# Mutating a minibinder against ribonuclease P protein

The target was the ribonuclease P protein component of Shouchella clausii.

Target sequence: MKKEQRIKKNREFSAVFKKGSSMANRQFVLYVLPKEGQDRLRLGLSVSKRVGNAVCRNRIKRLVRAAFHELEGQLRPDCDYVVIARNPARDLSFKEVRSSLEHVMKKAKVLAPLYGNRKKDS

Starting binder sequence: EEDILDVVKKYFSEKERKEIIELLREFARTGDEKYAEKVKKLGLSKEAVDALLVYLAHNGYFPEGKALIETFKDMQ

Modelled complex:
Amino acid sequence: MKKEQRIKKNREFSAVFKKGSSMANRQFVLYVLPKEGQDRLRLGLSVSKRVGNAVCRNRIKRLVRAAFHELEGQLRPDCDYVVIARNPARDLSFKEVRSSLEHVMKKAKVLAPLYGNRKKDS
Amino acid sequence: EEDILDVVKKYFSEKERKEIIELLREFARTGDEKYAEKVKKLGLSKEAVDALLVYLAHNGYFPEGKALIETFKDMQ
């Protein structure tokens, strides 16, 4: 995921929280703000201090970024996304992080089942 | 990179955050404008309000976050 795709400014986070819609599961809260004219999705990350120390929180941020990178072709590109990691996300593997994010993305209707013609996984 | 959760510390002490959260909680619970008026009288900049909203949303203060948005809806 490119650095220009990261939401970093408080004003930008605030705009997503003010105007966006939210969906949640046990591990994550996902905010989505449509951005007309935007060509590629942007991602802001916030990890609760209750999740753990800085090492733990940075690990979760890396896993969420990796999941978004893998899913980018299936996600609406004209949206800003903010992910808040909740306490139950603390010990998730990458596979579990990706699966949990897919769940909330489907609820938010931002994930397109675009690509059914790839070879089937066993 | 600057931790987005630390920005609020530039504008508010821990005591000030607790006091404002309580006012916003009462505004959310009662709908009584006097609580929103007290928050408005603090003279917060747009940057301070943004930082506070990020802090509230991150820490799960969702009713208080909505109350903050309502209190400052005309600042947009």

Every structure and outcome described here was predicted by computation rather than measured in an assay.

## 1. A57V+I69V

In the starting binder, Ala57 in helix 4 lay against target Phe17, and Ile69 in helix 5 against target Lys18. The first candidate made both valine. With A57V+I69V, binding was predicted to be comparable to that of the start.

Both valines kept these contacts, and Val57 also reached target Tyr31, but binder Leu53 left target Phe17. The changes in packing may have offset each other. Neither mutation was kept.

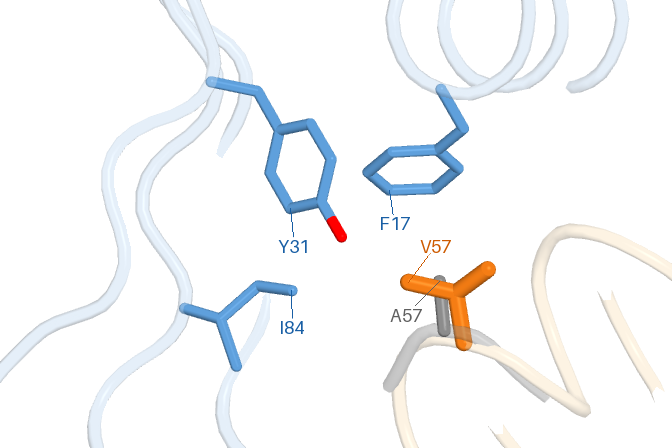
A57V beside target Phe17, Tyr31 and Ile84, with the old side chain gray, the new one orange and target residues blue. Each close-up shows one of several predicted models, with close polar atoms joined by dashes; the text goes by what most predictions agree on, which may be fewer bonds.

## 2. V54H

Binder Val54, in helix 4, nestled among target Asn10, Phe13, Ser14 and Phe17. The predicted outcome of V54H was a loss of binding.

His54 hydrogen-bonded to target Asn10 and Ser46 but retained only the packing against Phe17, and the binder shifted. A larger, polar ring probably fitted poorly where valine had covered two phenylalanines, and the hydrogen bonds did not appear to compensate. Val54 stayed.

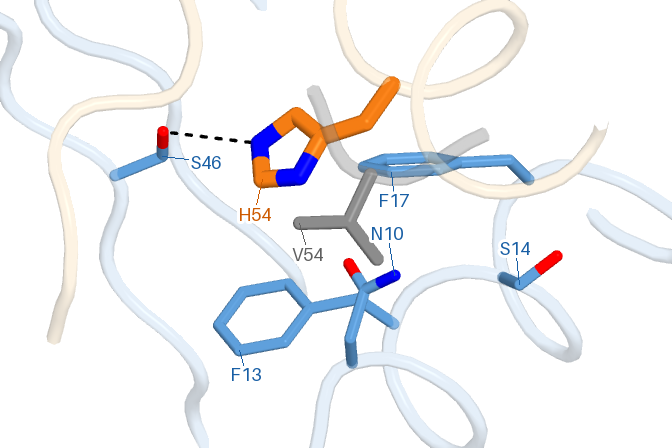
V54H among target Asn10, Phe13, Ser14, Phe17 and Ser46.

## 3. I4K

Binder Ile4, in helix 1, touched target Asn10 and Phe13. Carrying I4K, the modelled complex appeared as stable as that of the start, still the best design so far.

Lys4 maintained contact with target Phe13, plausibly through its hydrocarbon stem, while binder Glu1 gained a salt bridge to target Arg57. Binder Val54, however, lost contact with target Phe17. The mutation was set aside.

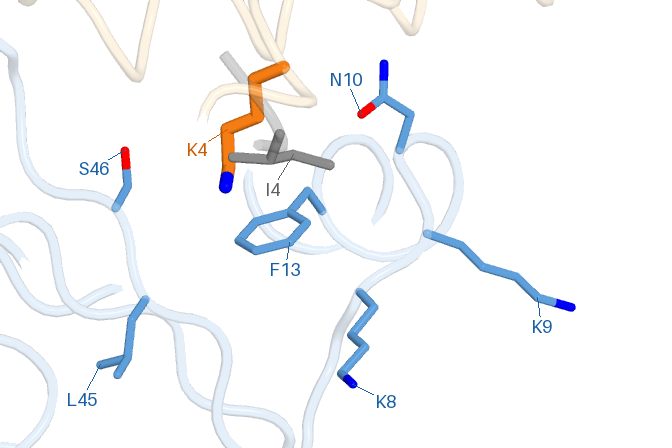
I4K near target Lys9, Asn10, Phe13 and Ser46.

## 4. I4P

Proline next replaced the same Ile4 that rested on target Asn10 and Phe13. The I4P variant, set against the start, was predicted to be an equivalent binder.

Pro4 only grazed target Ser46, and binder Glu1 paired with target Lys61. The isoleucine's packing thus seemed dispensable, but the starting design remained the best so far.

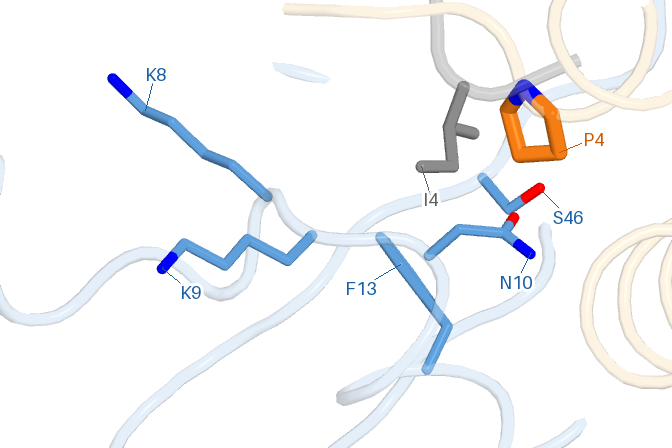
I4P near target Asn10, Phe13 and Ser46.

## 5. L5D

Binder Leu5, in helix 1, made only marginal contact with target Val47. Once L5D was made, predicted binding was far better.

Asp5 itself merely brushed target Lys49, and the clearer changes lay elsewhere. Binder Asp3 formed a salt bridge with that lysine, while binder Lys9 no longer held a like charge near it. Binder Asn59 gained a hydrogen bond to target Ser48 and a backbone hydrogen bond with target Arg50. Exchanging an underused hydrophobic group for an acid probably suited this positively charged stretch of the target. L5D was carried forward.

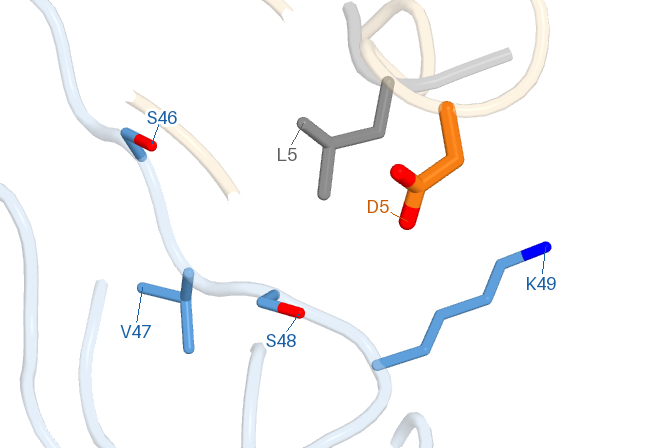
L5D beside target Ser46, Val47, Ser48 and Lys49.

## 6. A57L

In the L5D design, binder Ala57 still rested on target Phe17. The computed outcome of A57L was no real change in binding.

Leu57 met the same ring, while binder Leu53 lost it, as in candidate 1. Added bulk at position 57 may simply have displaced a neighbour's packing. Alanine was retained.

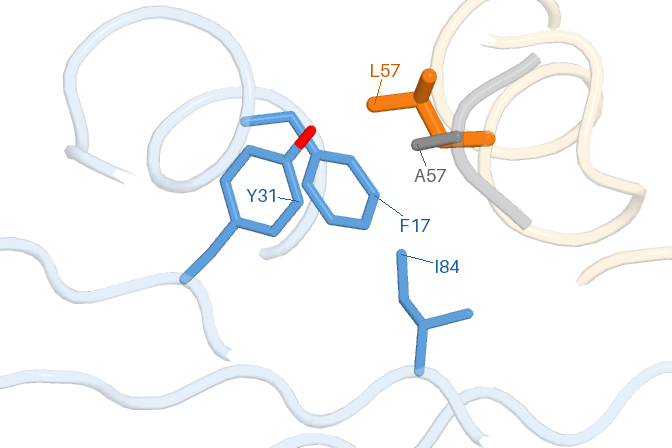
A57L with target Phe17, Tyr31 and Ile84.

## 7. Y61E

Tyr61, in a binder loop, scarcely reached target Arg50. With Y61E, the predicted complex appeared as stable as the best design so far.

Glu61 formed a salt bridge with that arginine. Charge pairs at a protein surface often yield little because both partners must give up contact with water, which may have applied here. The mutation was not adopted.

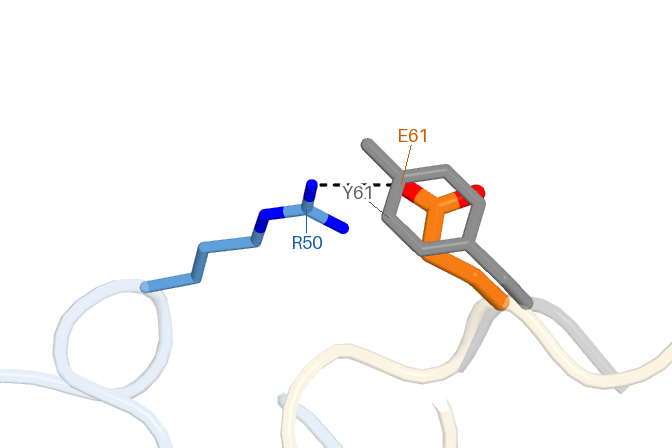
Y61E next to target Arg50.

## 8. I69V

This mutation shortened binder Ile69, which lay against target Lys18, by one carbon. Set against the L5D design, the I69V variant was expected to bind equally well.

Val69 preserved the contact, and binder Met75 added a backbone hydrogen bond to the same lysine. The extra carbon seemed unnecessary, but the best design so far was unchanged.

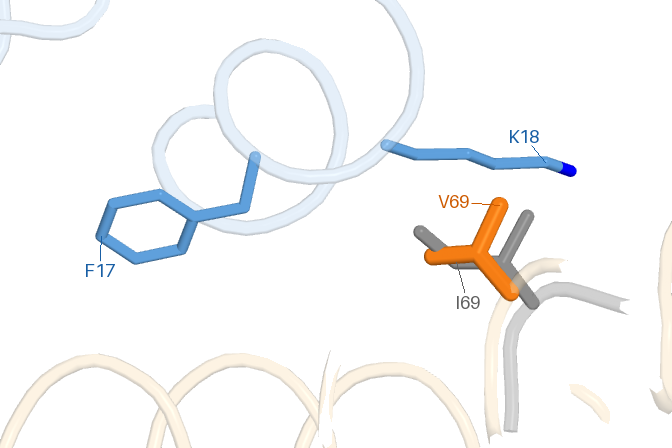
I69V beside target Phe17 and Lys18.

## 9. V54S+F62V

Binder Val54 contacted target Asn10, Phe13, Ser14 and Phe17, while binder Phe62, in helix 5, covered Val29, Tyr31 and Ile84 on the target's strands. When V54S+F62V was made, binding was predicted to be far poorer.

The binder could not be placed reliably, so no new contacts could be assigned. Shrinking both side chains, and making one polar, probably removed too much hydrophobic packing, although the share due to each was unknown. Both mutations were discarded.

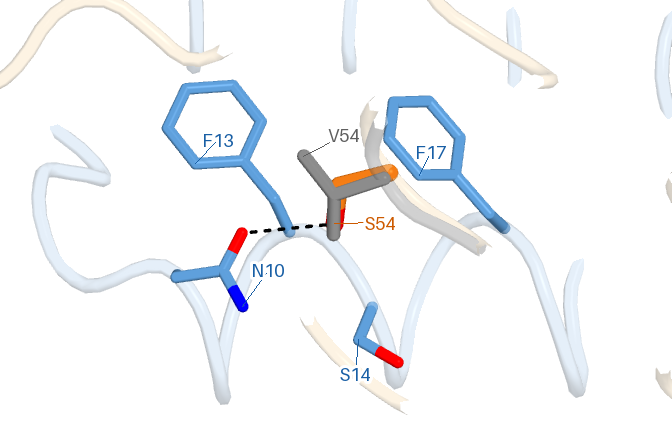
V54S with target Asn10, Phe13, Ser14 and Phe17.

## 10. I69Y

An aromatic ring replaced binder Ile69 at its contact with target Lys18. The predicted outcome of I69Y was a large loss of binding.

Tyr69 still touched the lysine, but binder Leu53 left target Phe17, and binder Asp3 lost its salt bridge to target Lys49. The ring may have been too bulky. Both contacts had also disappeared without penalty in candidate 6, however, so they did not explain the size of the loss. The mutation was rejected.

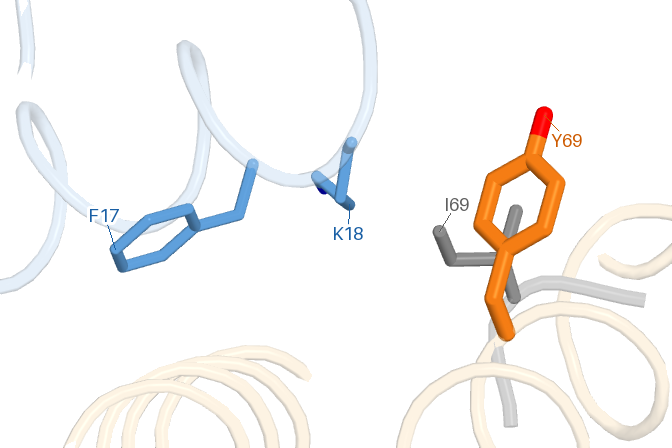
I69Y beside target Phe17 and Lys18.

## 11. N59Y

Binder Asn59, in helix 4, made a hydrogen bond to target Ser48 and a backbone hydrogen bond with target Arg50. Carrying N59Y, the modelled complex appeared more stable than the best design so far.

Tyr59 gave up the first bond, kept the second and packed against both target residues. An aromatic ring offers a broad surface to an arginine side chain, and this probably outweighed the lost hydrogen bond. N59Y was carried forward with L5D.

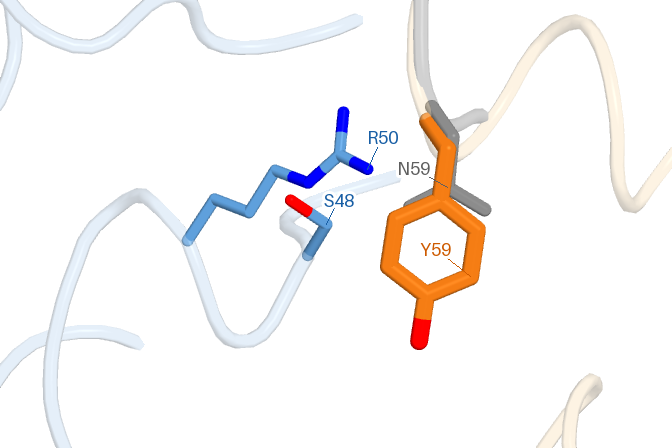
N59Y with target Ser48 and Arg50.

## 12. I69V

In the L5D+N59Y design, binder Ile69 still leaned on target Lys18. The I69V variant, compared with this design, was predicted to be an equivalent binder.

Valine again held the contact. Binder Glu1 gained a backbone hydrogen bond with target Lys8, while binder Tyr59 and Tyr61 lost hydrogen bonds to target Arg50. These changes apparently balanced, and Ile69 stayed.

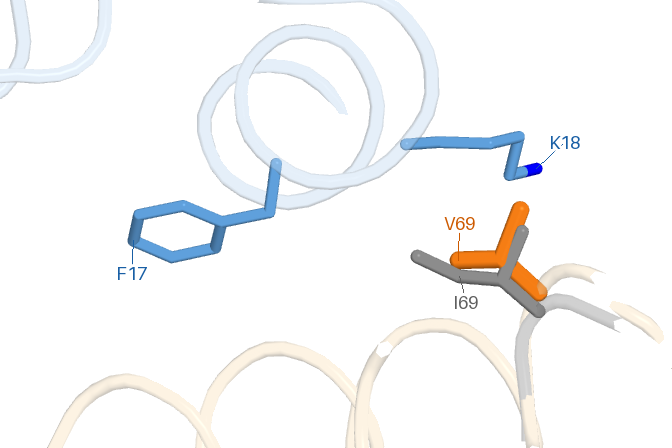
I69V near target Phe17 and Lys18.

## 13. I4P+I69V

Binder Ile4 now only skimmed target Asn10, while binder Ile69 remained against target Lys18. When I4P+I69V was made, predicted binding was better.

Pro4 had no persistent contact with the target, and Val69 stayed on Lys18. Target Asn10 gained packing from binder Val7 and a backbone hydrogen bond with binder Ala51. Proline is often well accommodated at the beginning of a helix, and its rigidity may have helped seat this end of the binder.

Comparison with candidate 12 pointed to the added proline, yet I4P alone had been neutral in the starting design. Its benefit therefore seemed to depend on one or more of the other mutations. Both I4P and I69V were carried forward.

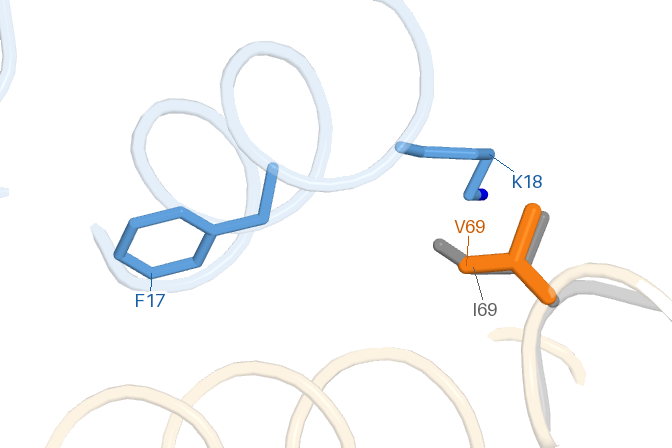
I69V with target Phe17 and Lys18.

## 14. F62Y

Binder Phe62 lay against target Val29 and Ile84 in the best design so far. The computed outcome of F62Y was a loss of binding.

Tyr62 retained target Ile84 but lost Val29, and binder His58 no longer packed against target Val47. The added hydroxyl was probably ill suited to the hydrophobic surface of the strands. Phenylalanine was retained.

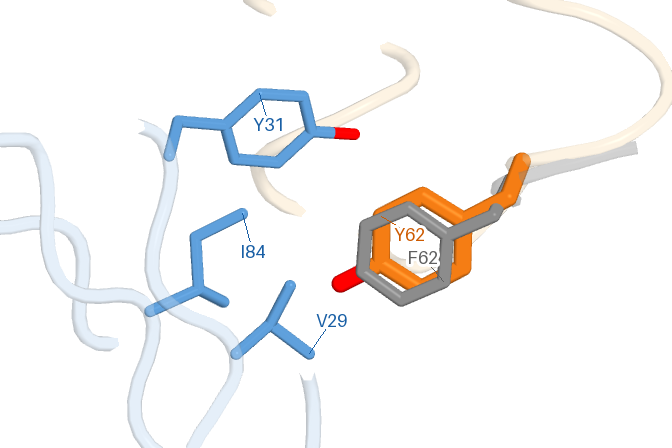
F62Y beside target Val29, Tyr31 and Ile84.

## 15. E2S

Glu2, in the binder's N-terminal loop, paired backbone to backbone with target Lys8 and hydrogen-bonded to the backbone of target Asn10. Carrying E2S, the predicted complex appeared slightly less stable than the best design so far.

Ser2 found no lasting partner, although binder Glu1 bonded to the backbone of target Lys9 and binder Asp5 formed a salt bridge with target Lys49. Serine may have been too short to anchor the loop, with the new contacts partly compensating. Glu2 stayed.

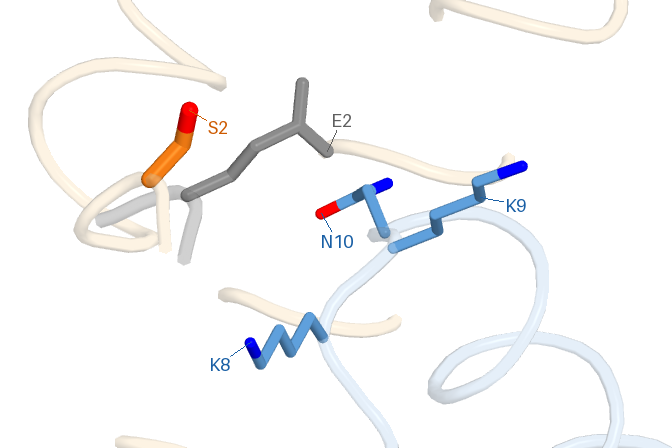
E2S near target Lys8, Lys9 and Asn10.

## 16. V69Q

Glutamine replaced binder Val69, which rested on target Lys18. The V69Q variant, set against the best design so far, was predicted to be a far weaker binder.

Gln69 exchanged that packing for a hydrogen bond to the backbone of target Phe17. Binder Leu53 lost contact with Phe17, and binder Val7 and Ala51 with target Asn10. Together with the tyrosine result, this suggested that the site suited a compact aliphatic group, perhaps lying along the lysine's hydrocarbon stem. The mutation was rejected.

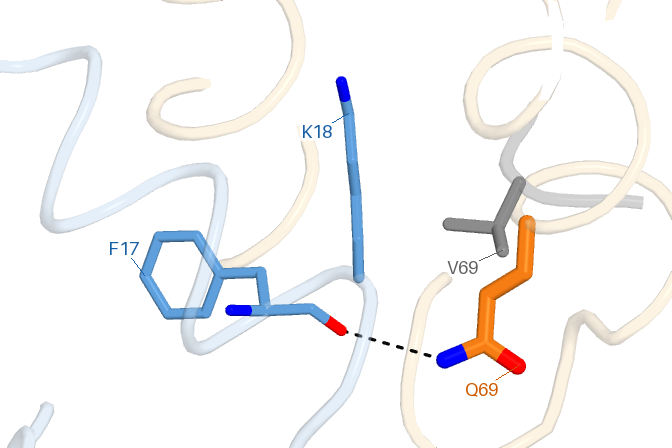
V69Q beside target Phe17 and Lys18.

## 17. A57V+H58Q

In binder helix 4, Ala57 touched target Phe17, while its neighbour His58 hydrogen-bonded to target Ser46 and lay against Val47 and Ser48. With A57V+H58Q, binding was expected to be poorer.

Val57 added contacts with target Tyr31 and Ile84, but binder Phe62 lost Ile84, and binder Val69 left target Lys18. Gln58 kept the histidine's packing but bonded to the backbone of target Val47 instead of to Ser46. Either crowding or the altered hydrogen bond could have been responsible, since neither mutation was tested alone. The pair was discarded.

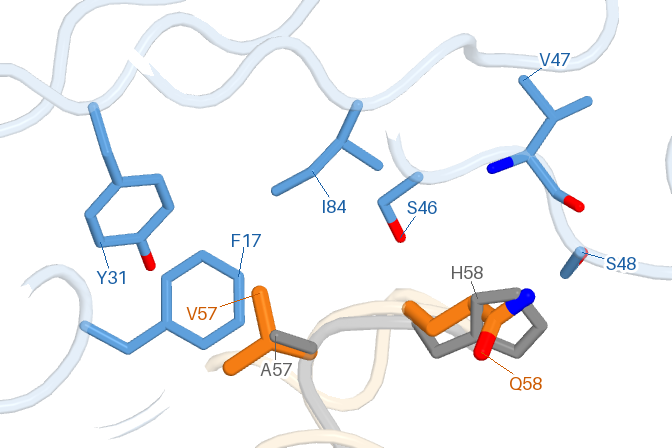
A57V+H58Q with target Phe17, Tyr31, Ser46, Val47, Ser48 and Ile84.

## The final design and the target's preferences

The best design overall was candidate 13, carrying I4P+L5D+N59Y+I69V. It was predicted to bind far better than the start, and its interface was modelled with confidence.

Final binder sequence: EEDPDDVVKKYFSEKERKEIIELLREFARTGDEKYAEKVKKLGLSKEAVDALLVYLAHYGYFPEGKALVETFKDMQ

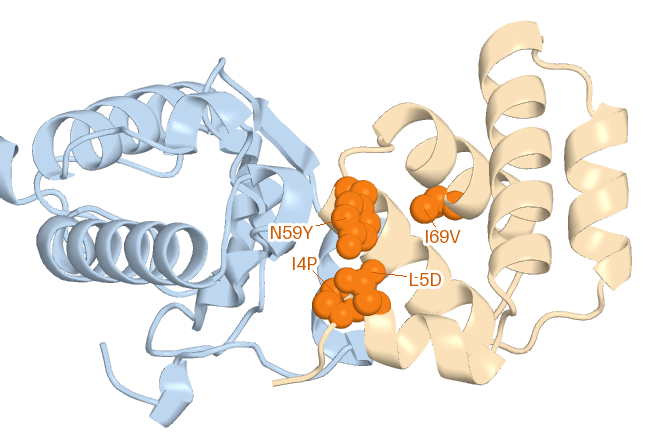
The final complex, with the target pale blue, the binder pale orange and side chains that differ from the start as orange spheres.

The predictions favored a hydrophobic centre built on binder helix 4, with Leu53, Val54 and Ala57 gathered around target Phe17 and Val54 also covering Phe13. Position 54 appeared to need a compact nonpolar side chain, while alanine sufficed at 57. In helix 5, they favored phenylalanine at 62 against target Val29 and Ile84, and valine or isoleucine at 69 against target Lys18.

Around this centre, binder Asp50 and His58 supplied hydrogen bonds to target Ser14 and Ser46, respectively, though neither was varied alone. The predictions preferred tyrosine at binder position 59 against target Ser48 and Arg50, aspartate at 5 near target Lys49 and, slightly, glutamate at 2. Proline at 4 helped only in combination.

The changes to avoid were histidine at 54, a hydroxyl on the ring at 62, larger or polar residues at 69, and the pairs V54S+F62V and A57V+H58Q. A new hydrogen bond gained at the cost of central hydrophobic packing was a poor exchange in these predictions.